# Fitting a minibinder to the polar face of an ArsR family regulator

The chemical problem at this site is that much of it is already well served by water. The target, an ArsR family transcriptional regulator from Lactobacillaceae, presents serines, glutamines, a histidine and several basic side chains, with a few hydrophobic residues among them. A binder has to compensate for the water it displaces from those polar groups while also fitting the limited nonpolar surface.

Target sequence: MKMTTNDVHTTAASDSDIPDDEGLRDILEVFKTMSDPTRMRIILAIAKGPITVNELAAMLDLGQSTVSHQLRILKQTRLVVGDRSGKQIYYHLVDDHVLEIYELTKAHIEEKQHGQ

Starting binder, a 93-residue minibinder: SREAVIEAISILEGALDFFDTVSGQPQGQEIFNAVWAVIWEIDEAEDEGEPVNLDSIRELIRLMREYARDNPADRAKVDKIIRKLEDFVEENQ

Here is the predicted structure of the unmutated complex.
Amino acid sequence: MKMTTNDVHTTAASDSDIPDDEGLRDILEVFKTMSDPTRMRIILAIAKGPITVNELAAMLDLGQSTVSHQLRILKQTRLVVGDRSGKQIYYHLVDDHVLEIYELTKAHIEEKQHGQ
Amino acid sequence: SREAVIEAISILEGALDFFDTVSGQPQGQEIFNAVWAVIWEIDEAEDEGEPVNLDSIRELIRLMREYARDNPADRAKVDKIIRKLEDFVEENQ
């Protein structure tokens, strides 16, 4: 018998398709970041982009400093990117997958509501 | 350094919060935008392993001094921010 069981709650590298906690960390951080109403509304407004902090603040009826703090979180999780043009920074989603996560979730929810 | 980045961002986020309160005035909005641009620049520089650009912070100090001259009611608050930024520049040059 050669099977050695880890006594700690960490999983050694294996042939399994199921990642360990470290392999999930970045994926879970994305879902955690998106699970906030304000950050989701900012993501959706940026999806129409390109857009500045003050334009986001006006569109969403939020303080500019509030939007700025949320944009730093979204940048740190690599959901948005800013491009400087003159004295302004214009935000875009990193790629189409960011919006697709929202759209897939929305489609799932609407399926349950309309025709099980 | 990481400590320098953390200190700079802490000061600049406080500045962002203050200048948002006066951003209904064009000069206040201009400084809000400038502070935000420097925060963005520092984050980009850290990702590339580059130090904080002290000239960007010196330019903010210049803009904030002009604001304090033009807006005496805000001078005490703005001078506190300026002092923190000046101390930061002195410590990191």
């Amino acid at each position: 018998m050669k099977m050695t069981t880890n006594d700690v709650h960490t999983t050694a590298a294996s042939d399994s398709d199921i990642p360990d906690d470290e392999g999930l960390r970045d994926i879970l951080e994305v879902f955690k970041t998106m699970s906030d109403p304000t950050r989701m509304r900012i993501i959706l407004a940026i999806a129409k982009g390109p857009i500045t902090v003050n334009e986001l603040a006006a569109m969403l009826d939020l303080g500019q400093s509030t939007v700025s703090h949320q944009l730093r979180i979204l940048k740190q999780t690599r959901l948005v990117v800013g491009d400087r043009s003159g004295k302004q920074i214009y935000y875009h989603l990193v790629d189409d997958h960011v919006l697709e996560i929202y759209e897939l979730t929305k489609a799932h929810i609407e399926e349950k509501q309309h025709g099980q | 350094s990481r400590e320098a980045v953390i200190e700079a961002i802490s000061i600049l986020e406080g500045a962002l919060d203050f200048f948002d309160t006066v951003s209904g005035q064009p000069q206040g909005q201009e400084i809000f935008n400038a502070v935000w641009a420097v925060i963005w620049e520092i984050d980009e520089a850290e990702d590339e392993g580059e130090p904080v650009n002290l000239d960007s912070i010196r330019e903010l100090i210049r803009l904030m001094r002009e604001y304090a001259r033009d807006n005496p009611a805000d001078r005490a608050k703005v001078d506190k921010i300026i002092r923190k930024l000046e101390d930061f520049v002195e410590e990191n040059q």

All structures and binding effects here were computed and would need experiments to confirm them. Each variant was made from, and compared with, the best design up to that point, called the parent. Mutations were always in the binder, which faced the target with its first two helices and the loop between them.

## The Arg72 edge and the target's Gln64–Ser65 patch

With isoleucine 9 to valine, the predicted association with the target seemed to hold. This residue on binder helix 1 only grazed the target's Arg72, before and after. Losing one carbon at such a marginal contact apparently cost little, and the parent was kept.

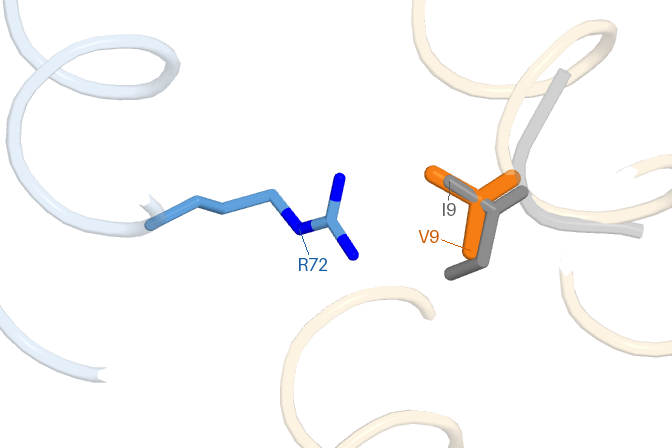
Isoleucine 9 to valine beside target Arg72, with the old side chain in gray, the new one in orange and target residues in blue, as in every close-up. Only one of the repeated predictions is pictured each time, with dashes for its possible hydrogen bonds; the text goes by what most predictions agree on, which may be fewer bonds.

Phenylalanine 32 to histidine and glutamate 44 to tyrosine, placed together in the parent, shifted predicted binding sharply for the worse. On binder helix 2, Phe32 had rested against the target's Val53, Gln64 and Ser65, while Glu44 had formed a salt bridge with its Lys75. The variant could not be placed reliably on the target. A more polar ring and a lost charge pair were both plausible causes, and this variant could not separate them.

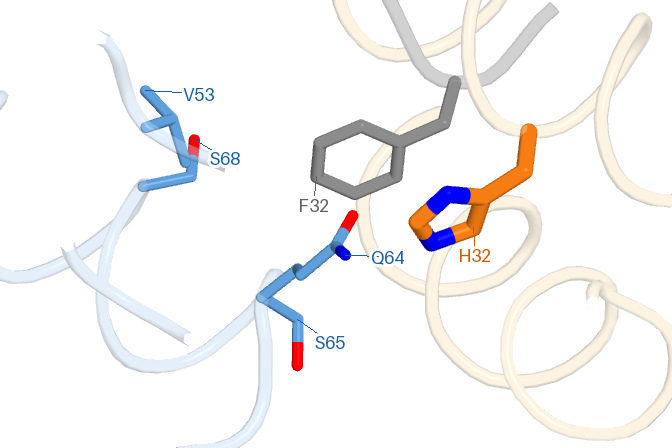
Phenylalanine 32 to histidine, with target Val53, Gln64, Ser65 and Ser68.

Applied to the parent, glutamine 29 to histidine was predicted to disfavor binding strongly. Gln29, on binder helix 2, had hydrogen-bonded to the target's Gln64, whereas histidine leaned on the target's Asn54 instead. The rigid ring probably could not reproduce the flexible amide's reach and geometry. Farther along, the binder's Trp40 moved off target Arg84 and onto Lys75 and Tyr91.

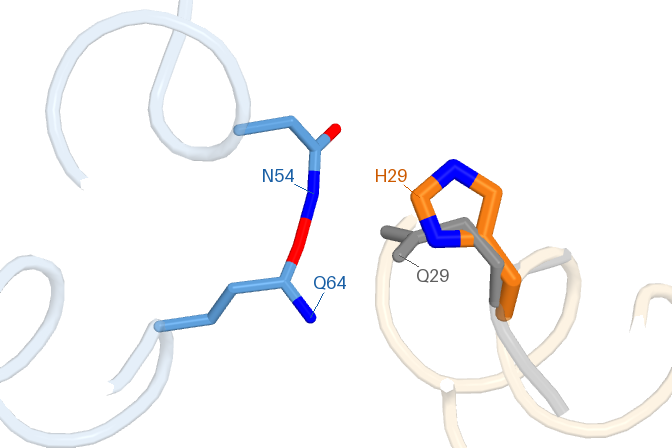
Glutamine 29 to histidine near target Asn54 and Gln64.

Predicted binding strength for the aspartate 17 to tryptophan variant was lower than for the parent. On binder helix 1, Asp17 had hydrogen-bonded to the target's His69. Tryptophan gave that up to lie against target Ser65, the binder's Glu13 stopped packing on His69, and Trp40 shifted as before. Added bulk seemed a poor trade for a directed polar contact.

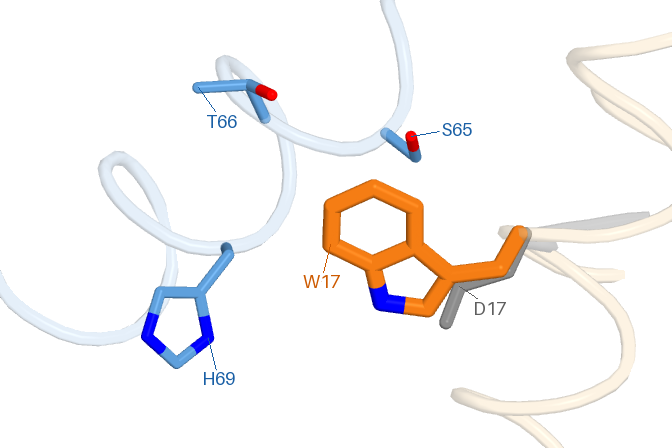
Aspartate 17 to tryptophan with target Ser65, Thr66 and His69.

Carrying aspartate 20 to tyrosine, the binder formed a far weaker modelled interaction than the parent, and no dependable bound arrangement emerged. Asp20, on helix 1, had nestled against the target's Gln64 and Ser65, hydrogen-bonding to the backbone of both and to the serine side chain. A compact carboxylate suits the exposed backbone NH groups at the start of a helix, and a long phenol presumably could not take its place.

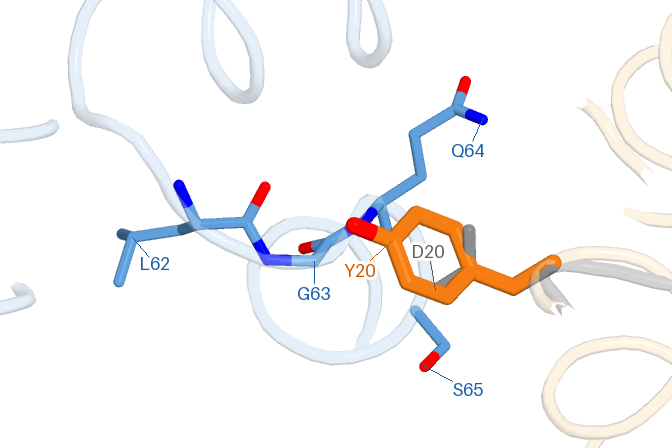
Aspartate 20 to tyrosine, laid onto the parent's pose, with target Leu62, Gly63, Gln64 and Ser65.

## The basic side chains and the target's strands

With aspartate 17 to arginine and alanine 37 to aspartate, the predicted association deteriorated badly. The binder's Ala37, on helix 2, had only brushed target Arg84 and Ile89, and aspartate there gained a salt bridge to Arg84. Arg17, however, lost the hydrogen bond to target His69 and hardly reached Ser65. The binder's Glu13 also eased off His69, Phe32 left Val53, and Trp40 shifted again. Reversing a charge near a basic surface may have hurt, though neither mutation was tested alone.

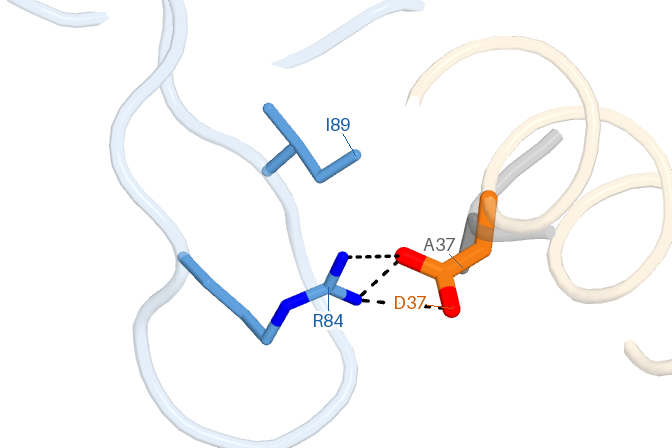
Alanine 37 to aspartate beside target Arg84 and Ile89.

Aspartate 43 to glutamine, when placed in the parent, shifted computed binding unfavorably. On binder helix 2, the salt bridge from Asp43 to the target's Arg72 gave way to neutral packing against Arg72 and Lys75. The binder's Glu44 and Trp40 also settled against Lys75, while Trp40 traded Arg84 for Tyr91 and Phe32 left Val53. The extra packing apparently did not replace the charge pair.

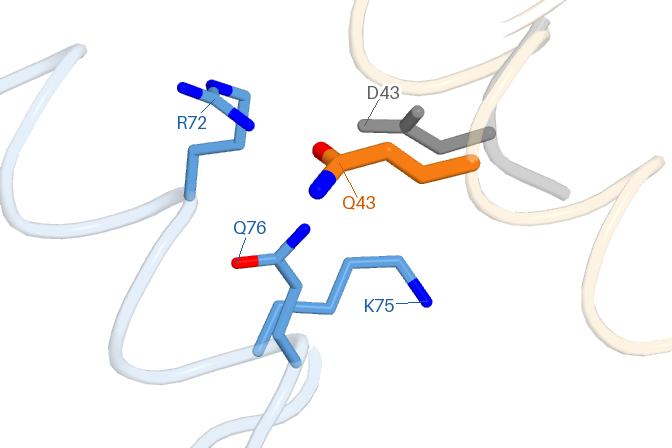
Aspartate 43 to glutamine with target Arg72, Lys75 and Gln76.

Applied to the parent, tryptophan 40 to phenylalanine favored binding in the prediction. On binder helix 2, Trp40 had covered the target's Gly82, Arg84 and Ile89 and hydrogen-bonded to the Gly82 backbone. Phenylalanine kept only the packing on Gly82 and Ile89, so the contacts alone did not explain the gain. The smaller ring may have sat more comfortably on these strands. This variant became the parent.

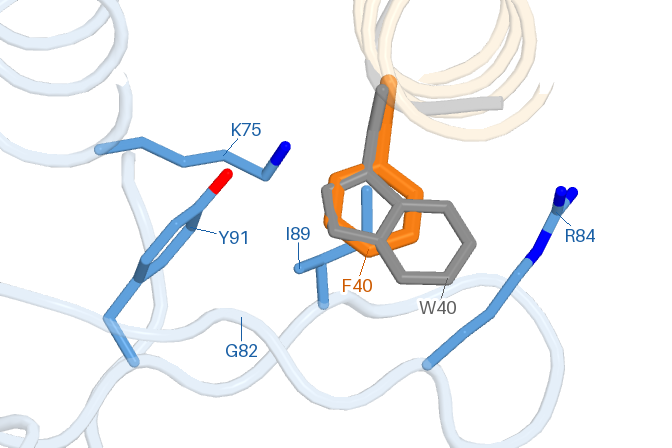
Tryptophan 40 to phenylalanine with target Lys75, Gly82, Arg84, Ile89 and Tyr91.

Binding strength for isoleucine 9 to valine, now on the Phe40 background, was estimated to be about level with the parent. Here the binder's Ile9 packed against target Arg72, and valine did too. Either branched side chain seemed sufficient, and isoleucine stayed.

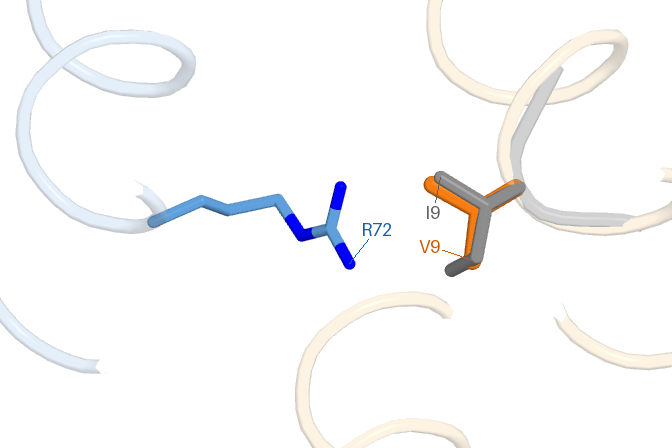
Isoleucine 9 to valine next to target Arg72.

Carrying serine 23 to glycine and phenylalanine 40 to glutamine, the binder was predicted to interact much more weakly than the parent. Ser23, in the binder's loop, had hydrogen-bonded to target Gln64, which glycine scarcely contacted. Gln40 still touched target Ile89 and gained a hydrogen bond to Lys75, but it left Gly82, and the binder's Asp47 lost its salt bridge to Lys75. The missing hydroxyl, a looser loop or the missing ring could each have contributed.

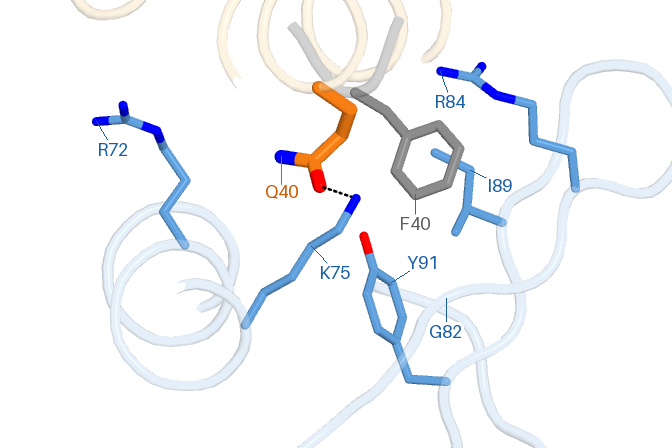
Phenylalanine 40 to glutamine with target Arg72, Lys75, Gly82, Arg84, Ile89 and Tyr91.

## Along the target helix from Gln64 to Arg72

With glutamate 13 to tyrosine and aspartate 20 to histidine, the modelled association deteriorated severely, leaving no trustworthy placement on the target. Glu13, on binder helix 1, had lain against target His69 and paired with Arg72, and Asp20 had gripped Gln64 and Ser65. Both acids were replaced at once, although the earlier tyrosine result suggested that a ring at position 20 might be damaging enough by itself.

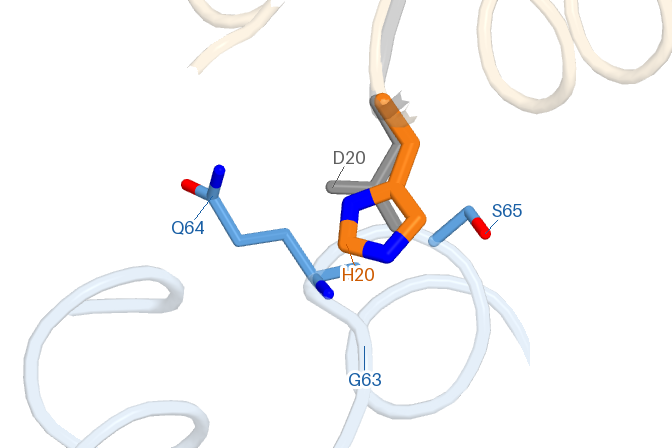
Aspartate 20 to histidine, laid onto the parent's pose, with target Gly63, Gln64 and Ser65.

Aspartate 20 to serine, introduced into the parent, moved predicted binding in the unfavorable direction. Serine still touched and hydrogen-bonded to target Ser65, but lost the backbone hydrogen bonds and the contact with Gln64. The binder's Asp17 also lost a hydrogen bond it made to Ser65 in this parent. The penalty was milder than with tyrosine, suggesting that a small polar residue fitted but could not do all of the carboxylate's work.

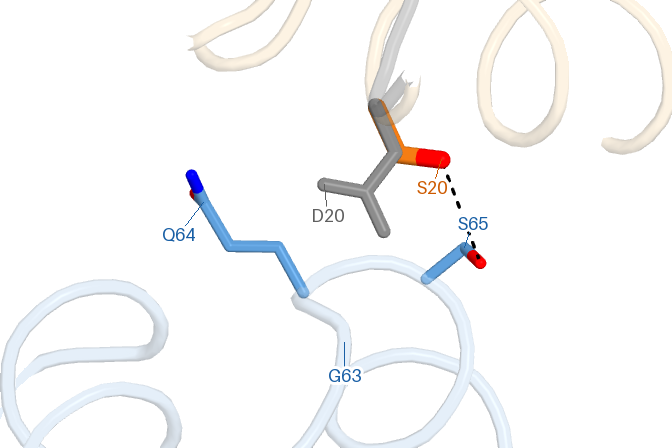
Aspartate 20 to serine with target Gly63, Gln64 and Ser65.

Applied to the parent, phenylalanine 32 to isoleucine heavily disfavored computed binding. The binder's ring had spanned target Val53, Gln64 and Ser65, and without it no convincing complex was obtained. Since isoleucine is also hydrophobic, the flat shape and reach of phenylalanine probably mattered. The earlier histidine variant, though a double mutant, was consistent with needing a ring that was also nonpolar.

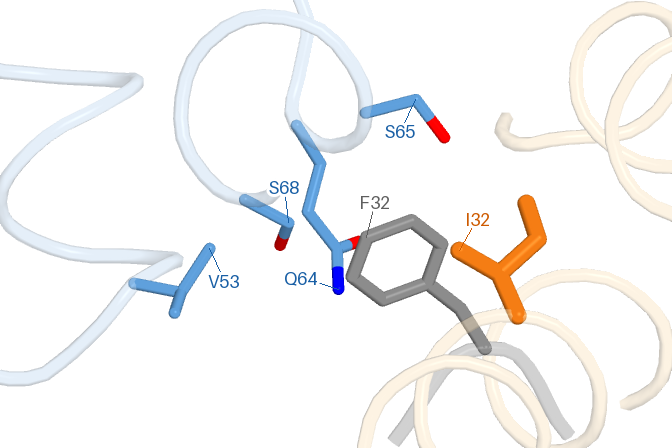
Phenylalanine 32 to isoleucine with target Val53, Gln64, Ser65 and Ser68.

Expected binding strength for the variant combining isoleucine 9 to leucine with glutamate 13 to aspartate was lower than for the parent. The binder's Leu9 still packed on target Arg72, and Asp13 kept both the His69 contact and the Arg72 salt bridge, so the contacts offered no explanation. Aspartate's shorter reach and poorer helix propensity were possible causes, as was leucine's different branching.

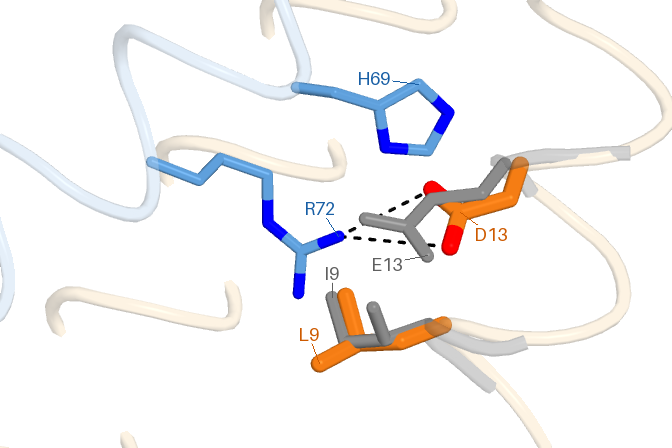
Isoleucine 9 to leucine and glutamate 13 to aspartate with target His69 and Arg72.

## The center of the interface and its margins

Carrying leucine 16 to asparagine and alanine 37 to glutamate, the binder formed a weaker predicted interaction than the parent. Leu16, on binder helix 1, had lightly touched target Ser65 and Ser68, and asparagine skimmed only Ser65. Glu37 packed against target Arg84 and formed a salt bridge with it. Meanwhile, the binder's Glu13 stopped packing on His69, and Asp17 lost its hydrogen bonds to Ser65 and His69. Once again, a new Arg84 charge pair had accompanied a loosened helix 1, with the responsible mutation unresolved.

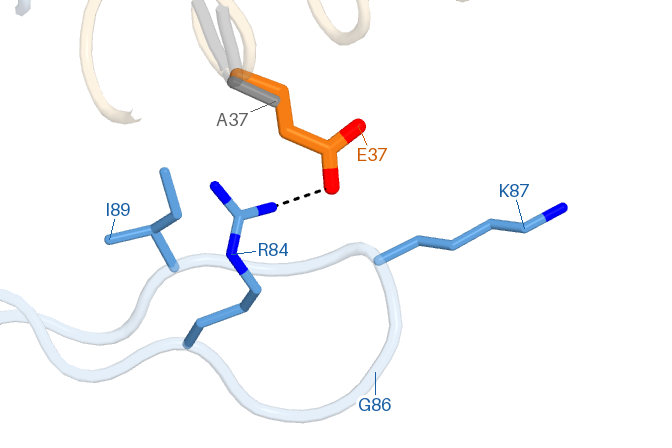
Alanine 37 to glutamate with target Arg84, Gly86, Lys87 and Ile89.

With isoleucine 31 to glutamine and tryptophan 36 to aspartate, both on binder helix 2, the predicted association improved. Position 31 made no steady target contact in either form. Trp36 had packed against the target's Val53, Ser68, Leu71, Arg72 and Tyr91, and hydrogen-bonded to Tyr91. Aspartate replaced all that with a hydrogen bond to Ser68, while the binder's Phe40 gained packing on Lys75.

Perhaps a small acid suited the basic surroundings and let the helix settle better. The contacts did not establish that, and neither mutation could be credited alone. Both were carried into the new parent.

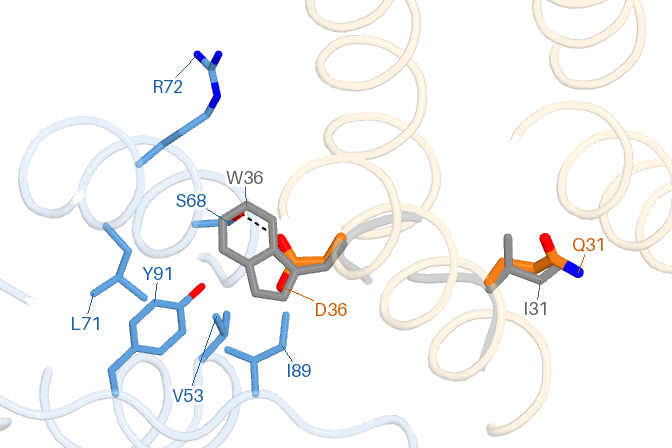
Isoleucine 31 to glutamine and tryptophan 36 to aspartate, with target Val53, Ser68, Leu71, Arg72, Ile89 and Tyr91.

Valine 5 to alanine and isoleucine 9 to valine, placed together in the parent, left predicted binding about where it was. Position 5 on binder helix 1 had no stable target contact before or after, and position 9 went from packing on target Arg72 to grazing it. This end of the helix seemed tolerant of trimming, and the parent was retained.

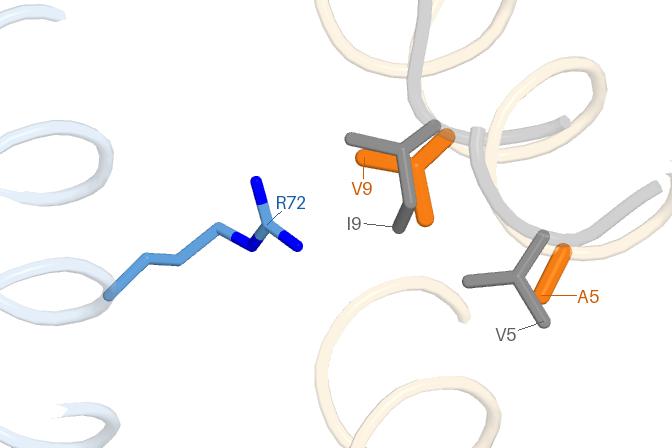
Valine 5 to alanine and isoleucine 9 to valine, with target Arg72.

## What this surface asks of a binder

The best design overall carried isoleucine 31 to glutamine, tryptophan 36 to aspartate and tryptophan 40 to phenylalanine. It was predicted to bind far better than the starting design, with a confidently modelled interface.

Final binder: SREAVIEAISILEGALDFFDTVSGQPQGQEQFNAVDAVIFEIDEAEDEGEPVNLDSIRELIRLMREYARDNPADRAKVDKIIRKLEDFVEENQ

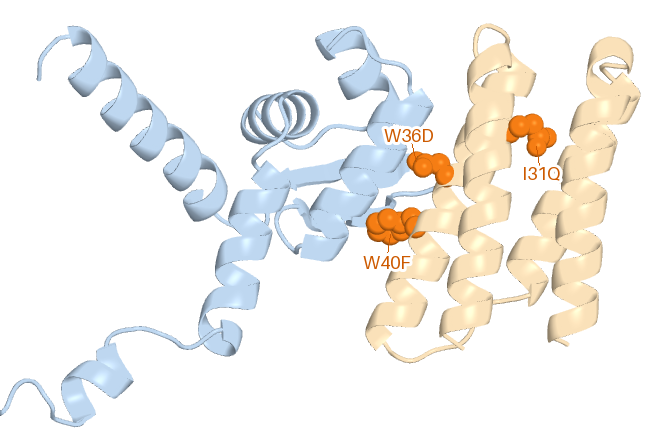
The whole final complex, with the target in pale blue, the binder in pale orange and side chains that differ from the start as orange spheres.

The predictions favored a closely fitted polar network around the target's Gln64 and Ser65. The clearest requirements there, each supported by a single mutation, were the binder's Asp20 for backbone hydrogen bonds, Gln29 for reaching Gln64, and Phe32 as a flat nonpolar cover extending to Val53. The binder's Asp17 and Ser23 added hydrogen bonds to the same patch.

Farther along, the predictions favored acids facing the target's helix: binder Glu13 toward His69 and Arg72, Asp43 toward Arg72, and Asp36, introduced with Gln31, toward Ser68. The binder's Ile9, Leu16 and Ile39 supplied flanking packing, with valine also acceptable at position 9. At binder position 40, phenylalanine over the target's Lys75, Gly82 and Ile89 was preferred to tryptophan.

The predictions argued against bulky replacements at binder positions 17 and 20, removing the charge at 43, and giving up the phenyl ring at 32. Acids at position 37 reached the target's Arg84 but showed no net benefit in the combinations tried. More contact was not reliably better, since both predicted gains came in variants that replaced a well-connected tryptophan with something smaller.